# Refining a minibinder against a gamma-butyrobetaine hydroxylase-like domain

The starting design is an 88-residue helical minibinder. Its target is a gamma-butyrobetaine hydroxylase-like N-terminal domain-containing protein from Alphaproteobacteria.

Target sequence: MGLFSIERTQPVTDSKPWPTEIRLAKDKKQLTVAFDTGESHTFDAEYLRVCSPSAEVQGHSPAQKQTVPGKRDVGIMQIEPVGNYAVRIHFDDLHNTGIFSWDYFLKLARDRDEMWGGYLKDLEAKGLSRDPKPRK

Starting binder sequence: QEFFEDFEFFESYFKSKNPELYRKGKKMFKLVKRIKKKGRKATEKDFKELERLMKEISNIFEENDLSYPIEFLMFQREFKLYKKKYLQ

Predicted starting complex, target first:
């Protein structure tokens, strides 16, 4: 079973992109995932955090989805593999219930403008901010 | 002991990146071999030493803005499972 590259190496046909490399930036604020198609996508930790696929964020339906405020400065502490299809991301705000599949990373990359723009619109509509709330 | 099967790939990869990664990688694989040889006699200190060394290697990748292969991430997972099997 130590042959992960065989299972994750694409056949010569139209298989899904598979990851080859991963990089967590020195400042812990960006995660890059490279794929065997030559694609490479860099994600802000904040974007990953507020779009986490965890039920704590997504709920059980779109109507239950949470608009998570105050995450402008969030960082990534750890990337934990889950099976060979995903990673669990441990954020420095202690959120660790999101399991990010490789397909979900691709969705986040392709739909970034729509998902991020939607998040900002939801924050504004609810009177919420990206900034951590100061204490008086 | 199947989680050790990919270490030759890691050694070659580490060597290609920089000399410190190569030295740390060799140290890691010597420690892995020692733990394998001890079997049931491997101790919590042995496993903590390996965990610390894997963290040091990860830090070198991060400090130098280097990508690492998904196989190294999966190796860390396999080690976690192996440790759980042996130390309970």
């Amino acid at each position: 079973m130590g042959l992960f590259s065989i299972e994750r190496t694409q056949p010569v046909t139209d298989s899904k992109p598979w990851p080859t490399e991963i990089r967590l930036a020195k400042d812990k604020k960006q995660l890059t995932v490279a794929f065997d198609t030559g694609e490479s996508h860099t994600f802000d930790a904040e974007y990953l955090r507020v779009c986490s696929p965890s039920a704590e964020v997504q709920g059980h339906s779109p109507a239950q989805k949470q608009t998570v405020p105050g995450k402008r400065d969030v960082g990534i502490m750890q990337i934990e593999p889950v099976g060979n299809y995903a990673v669990r991301i441990h954020f420095d705000d202690l959120h660790n219930t999101g399991i990010f599949s490789w397909d979900y990373f691709l969705k986040l990359a392709r739909d970034r403008d729509e998902m991020w723009g939607g998040y900002l619109k939801d924050l504004e509509a609810k009177g919420l901010s990206r900034d951590p709330k100061p204490r008086k | 002991q199947e989680f050790f099967e990919d270490f030759e790939f890691f050694e070659s990869y580490f060597k290609s990146k920089n000399p410190e990664l190569y030295r740390k990688g060799k140290k890691m694989f010597k420690l892995v071999k020692r733990i394998k040889k001890k079997g049931r006699k491997a101790t919590e200190k042995d496993f903590k030493e390996l965990e610390r060394l894997m963290k040091e290697i990860s830090n070198i990748f991060e400090e130098n803005d280097l990508s690492y292969p998904i196989e190294f991430l999966m190796f860390q997972r396999e080690f976690k499972l192996y440790k759980k099997k042996y130390l309970q």

The binder sits along the target strand that runs from T20 to L24. Binder Y68, in the loop before helix 4, forms a backbone hydrogen bond with target I22, and binder I70 forms another with target T20. Binder S67 rests against target E21, which also accepts a hydrogen bond from Y13 of the binder's first helix.

Helix 4 of the binder lays I70, L73, M74 and R77 across a largely nonpolar target surface that includes P19, I22, I79, P81 and W102. Salt bridges join binder E62 to target K28, binder E63 to target K26, and binder K80 to target E80.

Nothing here is measured: every structure is a prediction, and every effect comes from comparing computed interfaces. Each trial makes one replacement in the parent, meaning the best design so far, and is judged against it.

## Trial 1: S67->A

The S67->A variant is predicted to keep its affinity. In the binder's loop, serine packs against target E21. Alanine does the same and also touches target R23. The two side chains differ only by a hydroxyl group, so that group appears to contribute little. The starting design remains the parent.

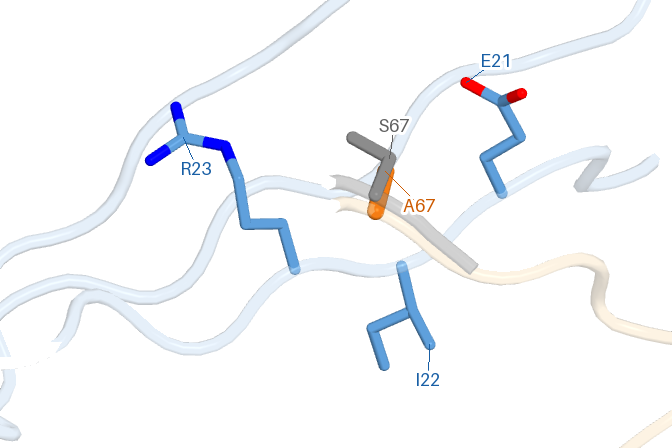
S67->A beside target E21, I22 and R23, with the old side chain in gray, the new one in orange and target residues in blue. Only one of the repeated predictions is pictured each time, with dashes for its possible hydrogen bonds; the text follows the consensus of the predictions, so the two can differ.

## Trial 2: P69->H

P69->H is expected to leave the design a much weaker binder. Proline only grazes target T20 and E21, yet with histidine the complex cannot be placed with confidence. Position 69 lies between the two binder residues that hydrogen-bond to the target's backbone. Proline's ring restricts rotation of the main chain, so it may hold both neighbors in position, something histidine cannot do. The replacement is dropped.

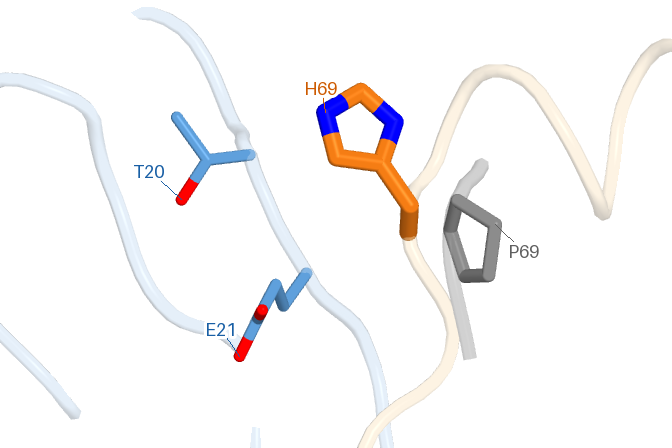
Close-up of P69->H with target T20 and E21.

## Trial 3: Y13->L

The modeled complex suggests that Y13->L loosens binding to the target. Tyrosine reaches from helix 1 to hydrogen-bond with target E21. Leucine is shorter and has no hydroxyl to offer a carboxylate. The variant has no dependable binding geometry, so the lost bond is a likely explanation that cannot be checked in the structure. The parent keeps Y13.

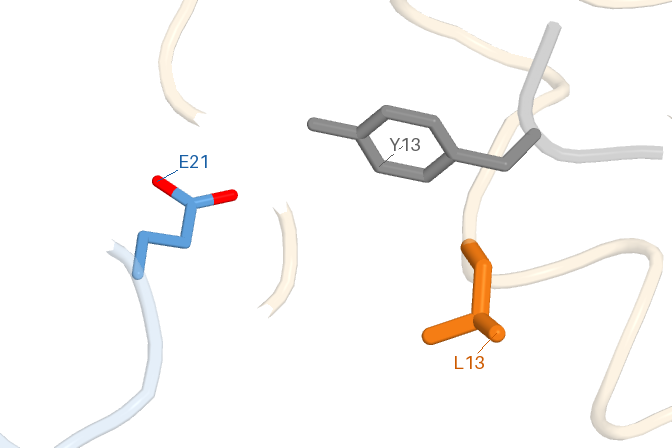
Close-up of Y13->L with target E21.

## Trial 4: S67->N

The calculations indicate that S67->N strongly disfavors complex formation. Serine fits against target E21, whereas the asparagine variant settles into no reliable arrangement. Since alanine is tolerated here, losing the hydroxyl is unlikely to be the cause. More plausibly, the larger amide crowds the target strand or changes the shape of the loop. Serine stays.

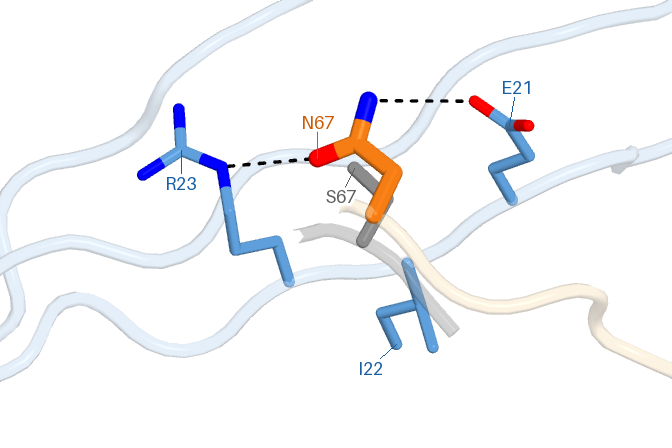
Close-up of S67->N with target E21, I22 and R23.

## Trial 5: L73->K

Built from the parent, the L73->K variant is predicted to be by far the weaker binder. Leucine on helix 4 packs against target I79 and P81, and with lysine the docking becomes uncertain. These nonpolar partners offer nothing to compensate a charged amine for the water it would shed on binding, which probably explains the result. The parent keeps L73.

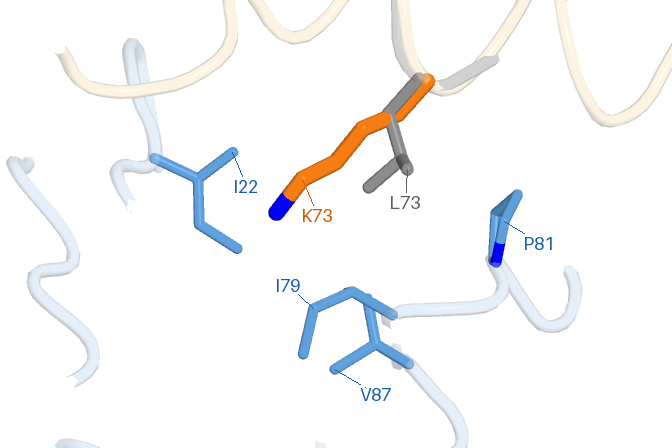
L73->K, with the variant laid onto the earlier design's pose, near target I22, I79, P81 and V87.

## Trial 6: E62->M

The E62->M variant holds about the same computed affinity. Glutamate on helix 3 forms a salt bridge with target K28. Methionine gives up that charge pair and packs against target L24 and K28, while binder S67 gains a contact with target R23. Lysine has a long hydrocarbon stem that can serve as a packing surface, and the new contacts may roughly offset the lost bridge. With no clear gain, the parent is unchanged.

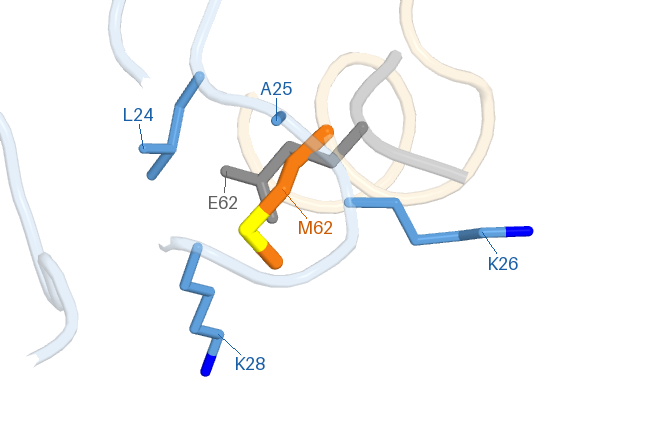
Close-up of E62->M with target L24, A25, K26 and K28.

## Trial 7: Y68->N

Y68->N leaves a far weaker binder in the prediction. Tyrosine in this loop both hydrogen-bonds to target I22 through its backbone and packs against that residue. The asparagine variant yields no trustworthy complex. Asparagine has the backbone atoms needed for the bond, so the likelier problem is the loss of the broad ring that covers a nonpolar neighbor. Y68 is retained.

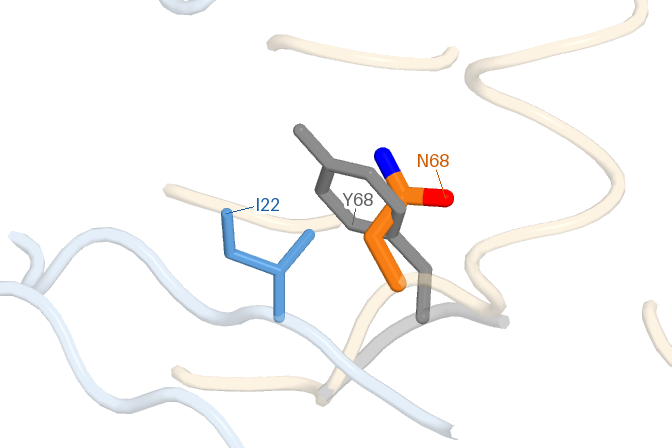
Close-up of Y68->N with target I22.

## Trial 8: P69->N

Modeling suggests that P69->N loosens binding relative to the parent, though less severely than histidine does. Proline's light touch on target T20 and E21 again gives way to an uncertain placement. Asparagine is smaller than histidine and still falls short, which fits the idea that proline matters for shaping the loop. The replacement is not kept.

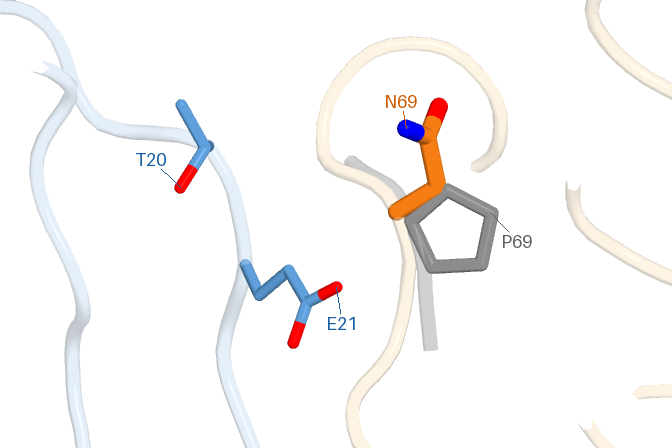
Close-up of P69->N with target T20 and E21.

## Trial 9: S58->Q

By calculation, S58->Q strongly favors complex formation. Neither serine nor glutamine at this helix 3 position makes a steady contact with the target. The one accompanying change is that binder I70 stops packing against target E21, so the contacts do not explain the gain.

Glutamine generally suits a helix better than serine does, and it may steady the segment leading into the binding loop. The variant becomes the parent, and Q58 is carried forward.

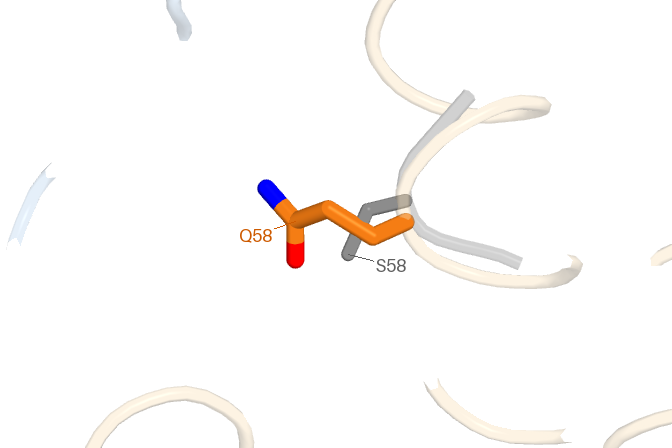
Close-up of S58->Q, with no target residue near enough to be drawn.

## Trial 10: E62->M

Built this time from the Q58 parent, the E62->M variant is predicted to be the weaker binder. In this parent, glutamate packs against target L24 as well as forming the salt bridge with target K28. Methionine keeps only a packing contact with K28, and binder I70 touches target E21 again.

In trial 6, methionine traded the bridge for a contact with L24. Here it loses both, which may be why an even exchange has become a net cost. A replacement's effect can depend on the parent that receives it. E62 stays.

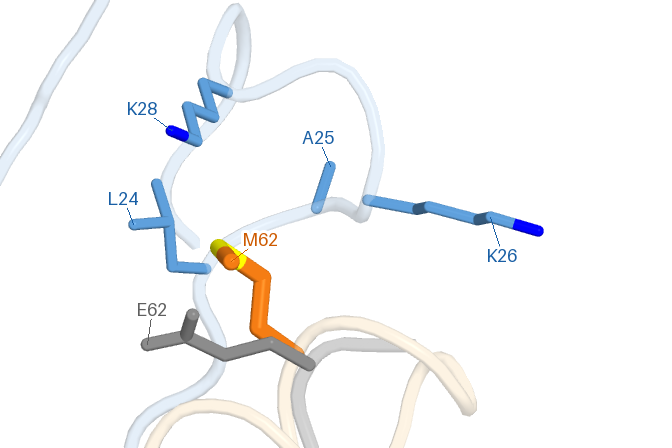
E62->M in the Q58 parent, with target L24, A25, K26 and K28.

## Trial 11: F3->I

The F3->I variant is expected to retain its affinity. Phenylalanine near the binder's N terminus only brushes target I6 and R8, and isoleucine makes no lasting contact. Such a marginal touch, away from the main site, seems to be worth little. The parent does not change.

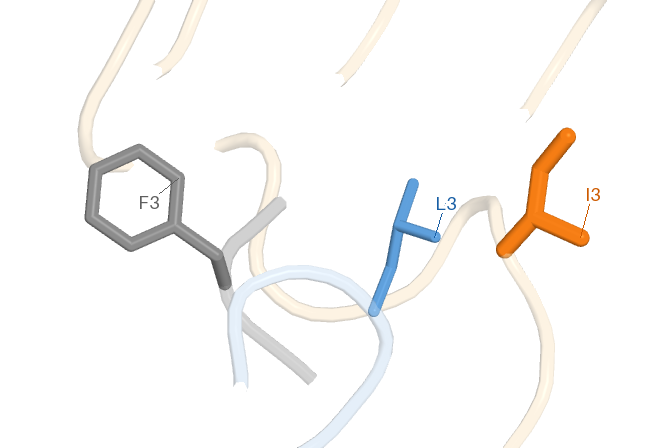
F3->I near target L3, with the old binder laid onto the new pose.

## Trial 12: F3->V

F3->V leaves an about equally good binder in the model. Valine also gives up the faint contacts with target I6 and R8, while binder D6 comes to pack against target I6. Two smaller side chains now give the same result, suggesting that the interface does not rely on an aromatic ring at position 3. The replacement is not carried forward.

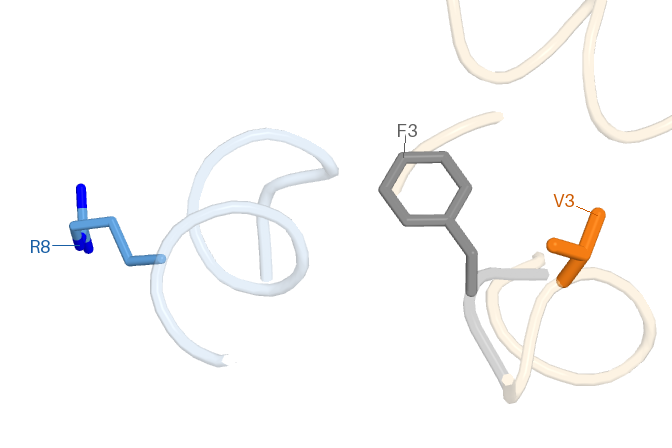
Close-up of F3->V with target R8.

## Trial 13: P69->L

The modeled complex suggests that P69->L weakens the hold on the target. Leucine skims target T20 and E21 much as proline does, and binder I70 regains its contact with E21. With the local contacts so similar, they offer little explanation. Aromatic, polar and aliphatic substitutes have all done worse than proline, which points to its backbone constraint as the useful feature. P69 stays.

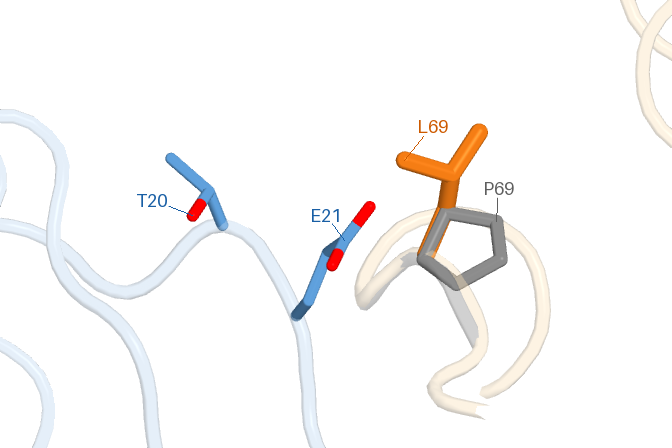
Close-up of P69->L with target T20 and E21.

## Trial 14: I35->Y

The calculations indicate that I35->Y is roughly neutral toward complex formation. Isoleucine on helix 2 packs against target F4, whereas tyrosine finds no steady partner on the target. F4 lies near the target's N terminus, outside the main site, and this contact appears dispensable. The parent keeps I35.

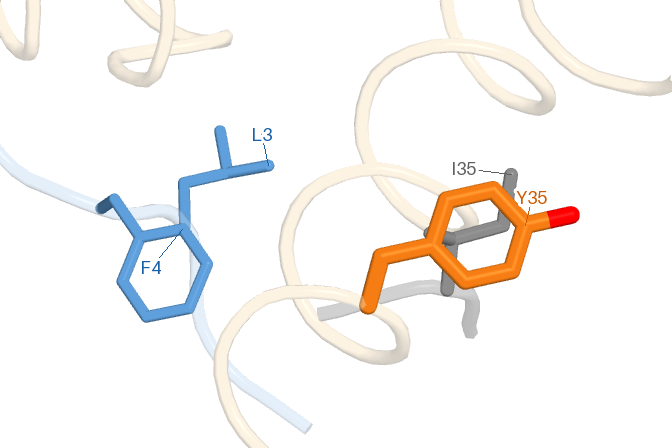
Close-up of I35->Y with target L3 and F4.

## Trial 15: R77->Q

Compared with the parent, the R77->Q variant is predicted to be neither clearly stronger nor weaker. Arginine on helix 4 packs against target P81 and G83. The shorter glutamine keeps only P81, and elsewhere binder F4 picks up a contact with the target's own F4. Both side chains have a hydrocarbon stem that can lie against proline, so the positive charge seems unnecessary here. R77 remains.

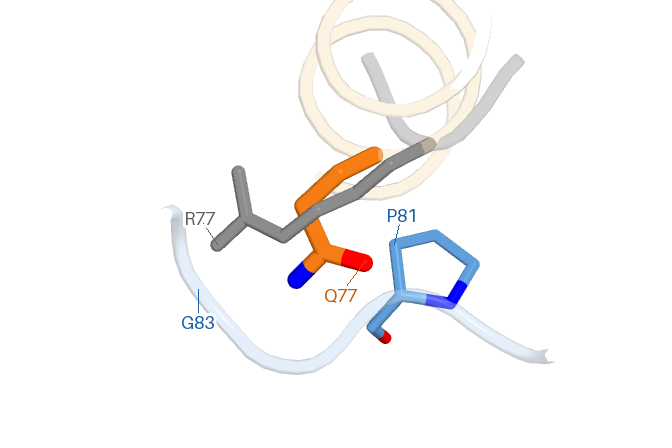
Close-up of R77->Q with target P81 and G83.

## Trial 16: Q1->L

The Q1->L variant shows essentially unchanged affinity in the prediction. Glutamine at the start of the binder makes only glancing contact with target I6, while leucine packs against target I6 and E7. Chain ends are often mobile, which may be why the added packing brings no clear benefit. The parent stays as it is.

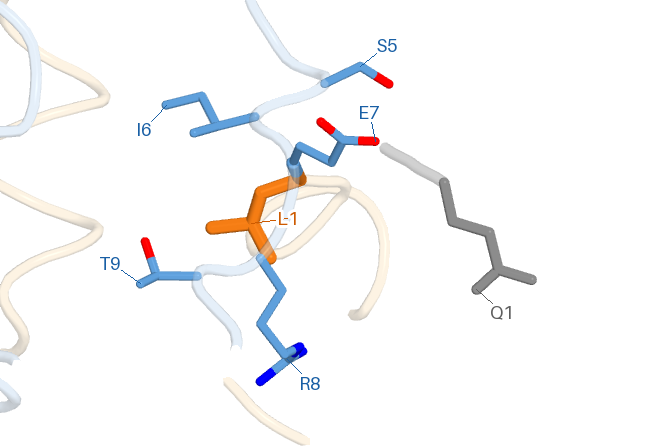
Q1->L beside target S5, I6, E7, R8 and T9, with the old binder laid onto the new pose.

## Trial 17: F10->L

F10->L is predicted to make the design a stronger binder. Neither side chain at this helix 1 position is in steady contact with the target, but in the variant binder L73 gains packing against target W102. A smaller hydrophobic residue may let the binder's helices settle differently and bring L73 toward the tryptophan, although that link is an inference. The variant becomes the parent, carrying both L10 and Q58.

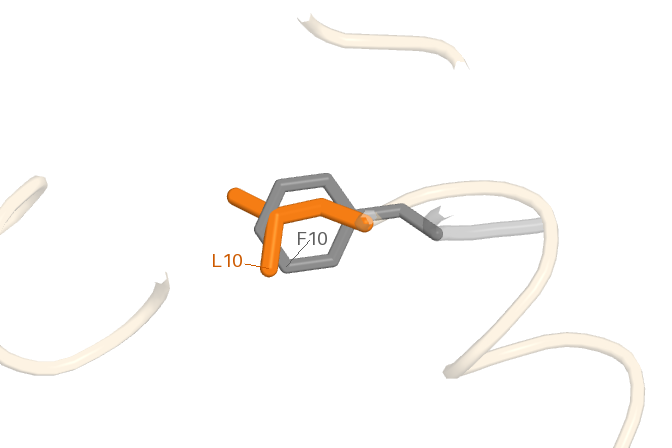
Close-up of F10->L, with no target residue within drawing range.

## Trial 18: Y68->I

The model suggests that Y68->I greatly loosens binding. Isoleucine preserves the backbone hydrogen bond with target I22 but loses tyrosine's packing against it. Binder I70 gains contacts with target E21 and I22, evidently without making up the difference.

Together with the asparagine result, this suggests that neither the backbone bond nor a hydrophobic side chain is enough. The position seems to need the reach and flat face of tyrosine. The parent keeps Y68.

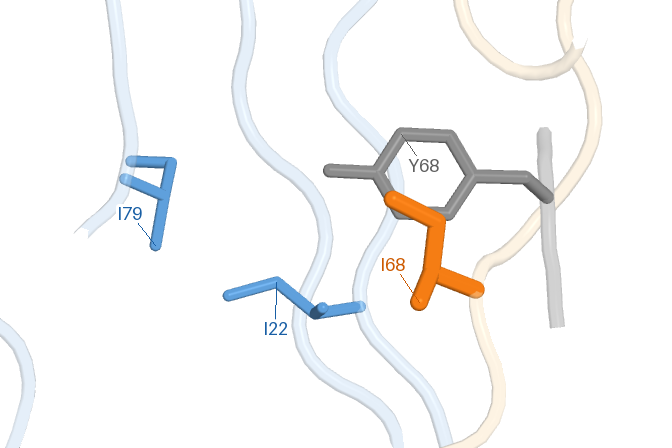
Close-up of Y68->I with target I22 and I79.

## Trial 19: S67->A

In the parent carrying L10 and Q58, S67->A is calculated to be about neutral toward complex formation. Both serine and alanine pack against target E21. The agreement with trial 1 supports the view that small size matters more here than the hydroxyl. Serine is retained.

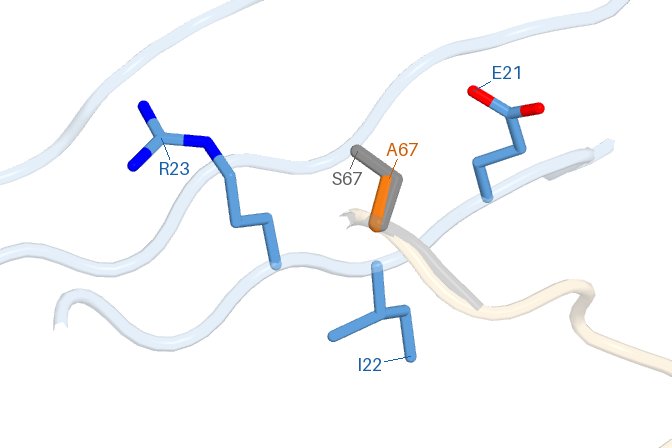
S67->A in the L10 and Q58 parent, with target E21, I22 and R23.

## The resulting design

The best design overall is the parent from trial 17, which differs from the start by F10->L + S58->Q. It is predicted to bind far better than the starting design, and its interface is modeled with confidence.

Final binder sequence: QEFFEDFEFLESYFKSKNPELYRKGKKMFKLVKRIKKKGRKATEKDFKELERLMKEIQNIFEENDLSYPIEFLMFQREFKLYKKKYLQ

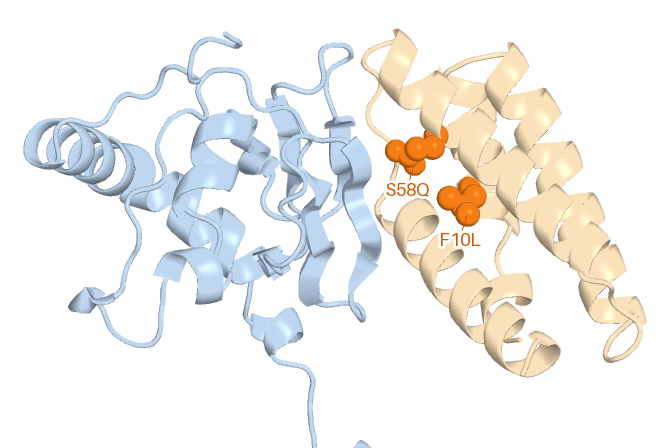
The whole final complex, with the target in pale blue, the binder in pale orange and the side chains that differ from the start as orange spheres.

Both backbone hydrogen bonds to the target strand persist. Compared with the start, binder L73 packs against target W102 in place of I79, and binder E63 packs against target K26 without its salt bridge. Binder D65 and R77 add hydrogen bonds to the backbone of target K26 and G83, respectively.

## What this target wants from a binder

The predictions favor a binder that meets the backbone of target T20 and I22 with a well-shaped loop. That means a small serine or alanine at binder position 67, tyrosine at 68 to cover target I22, and proline at 69. Binder Y13 supports this region by hydrogen-bonding to target E21.

On helix 4, the models favor nonpolar side chains facing the target, with L73 against P81 and W102. Binder I70 also packs here, against target P19 and W102, though it is never varied. Position 77 accepts arginine or glutamine. At the edge of the site, glutamate at binder position 62 pairs with target K28 and is preferred over methionine once Q58 is present.

The replacements to avoid, by these predictions, are a larger amide at 67, asparagine or isoleucine at 68, loss of proline at 69, leucine at 13 and a positive charge at 73. Changing contacts with the target's N-terminal stretch makes little difference. The computed gains come from Q58 and L10, neither of which steadily touches the target, so the predictions favor preserving the central contacts while tuning the helices that support them.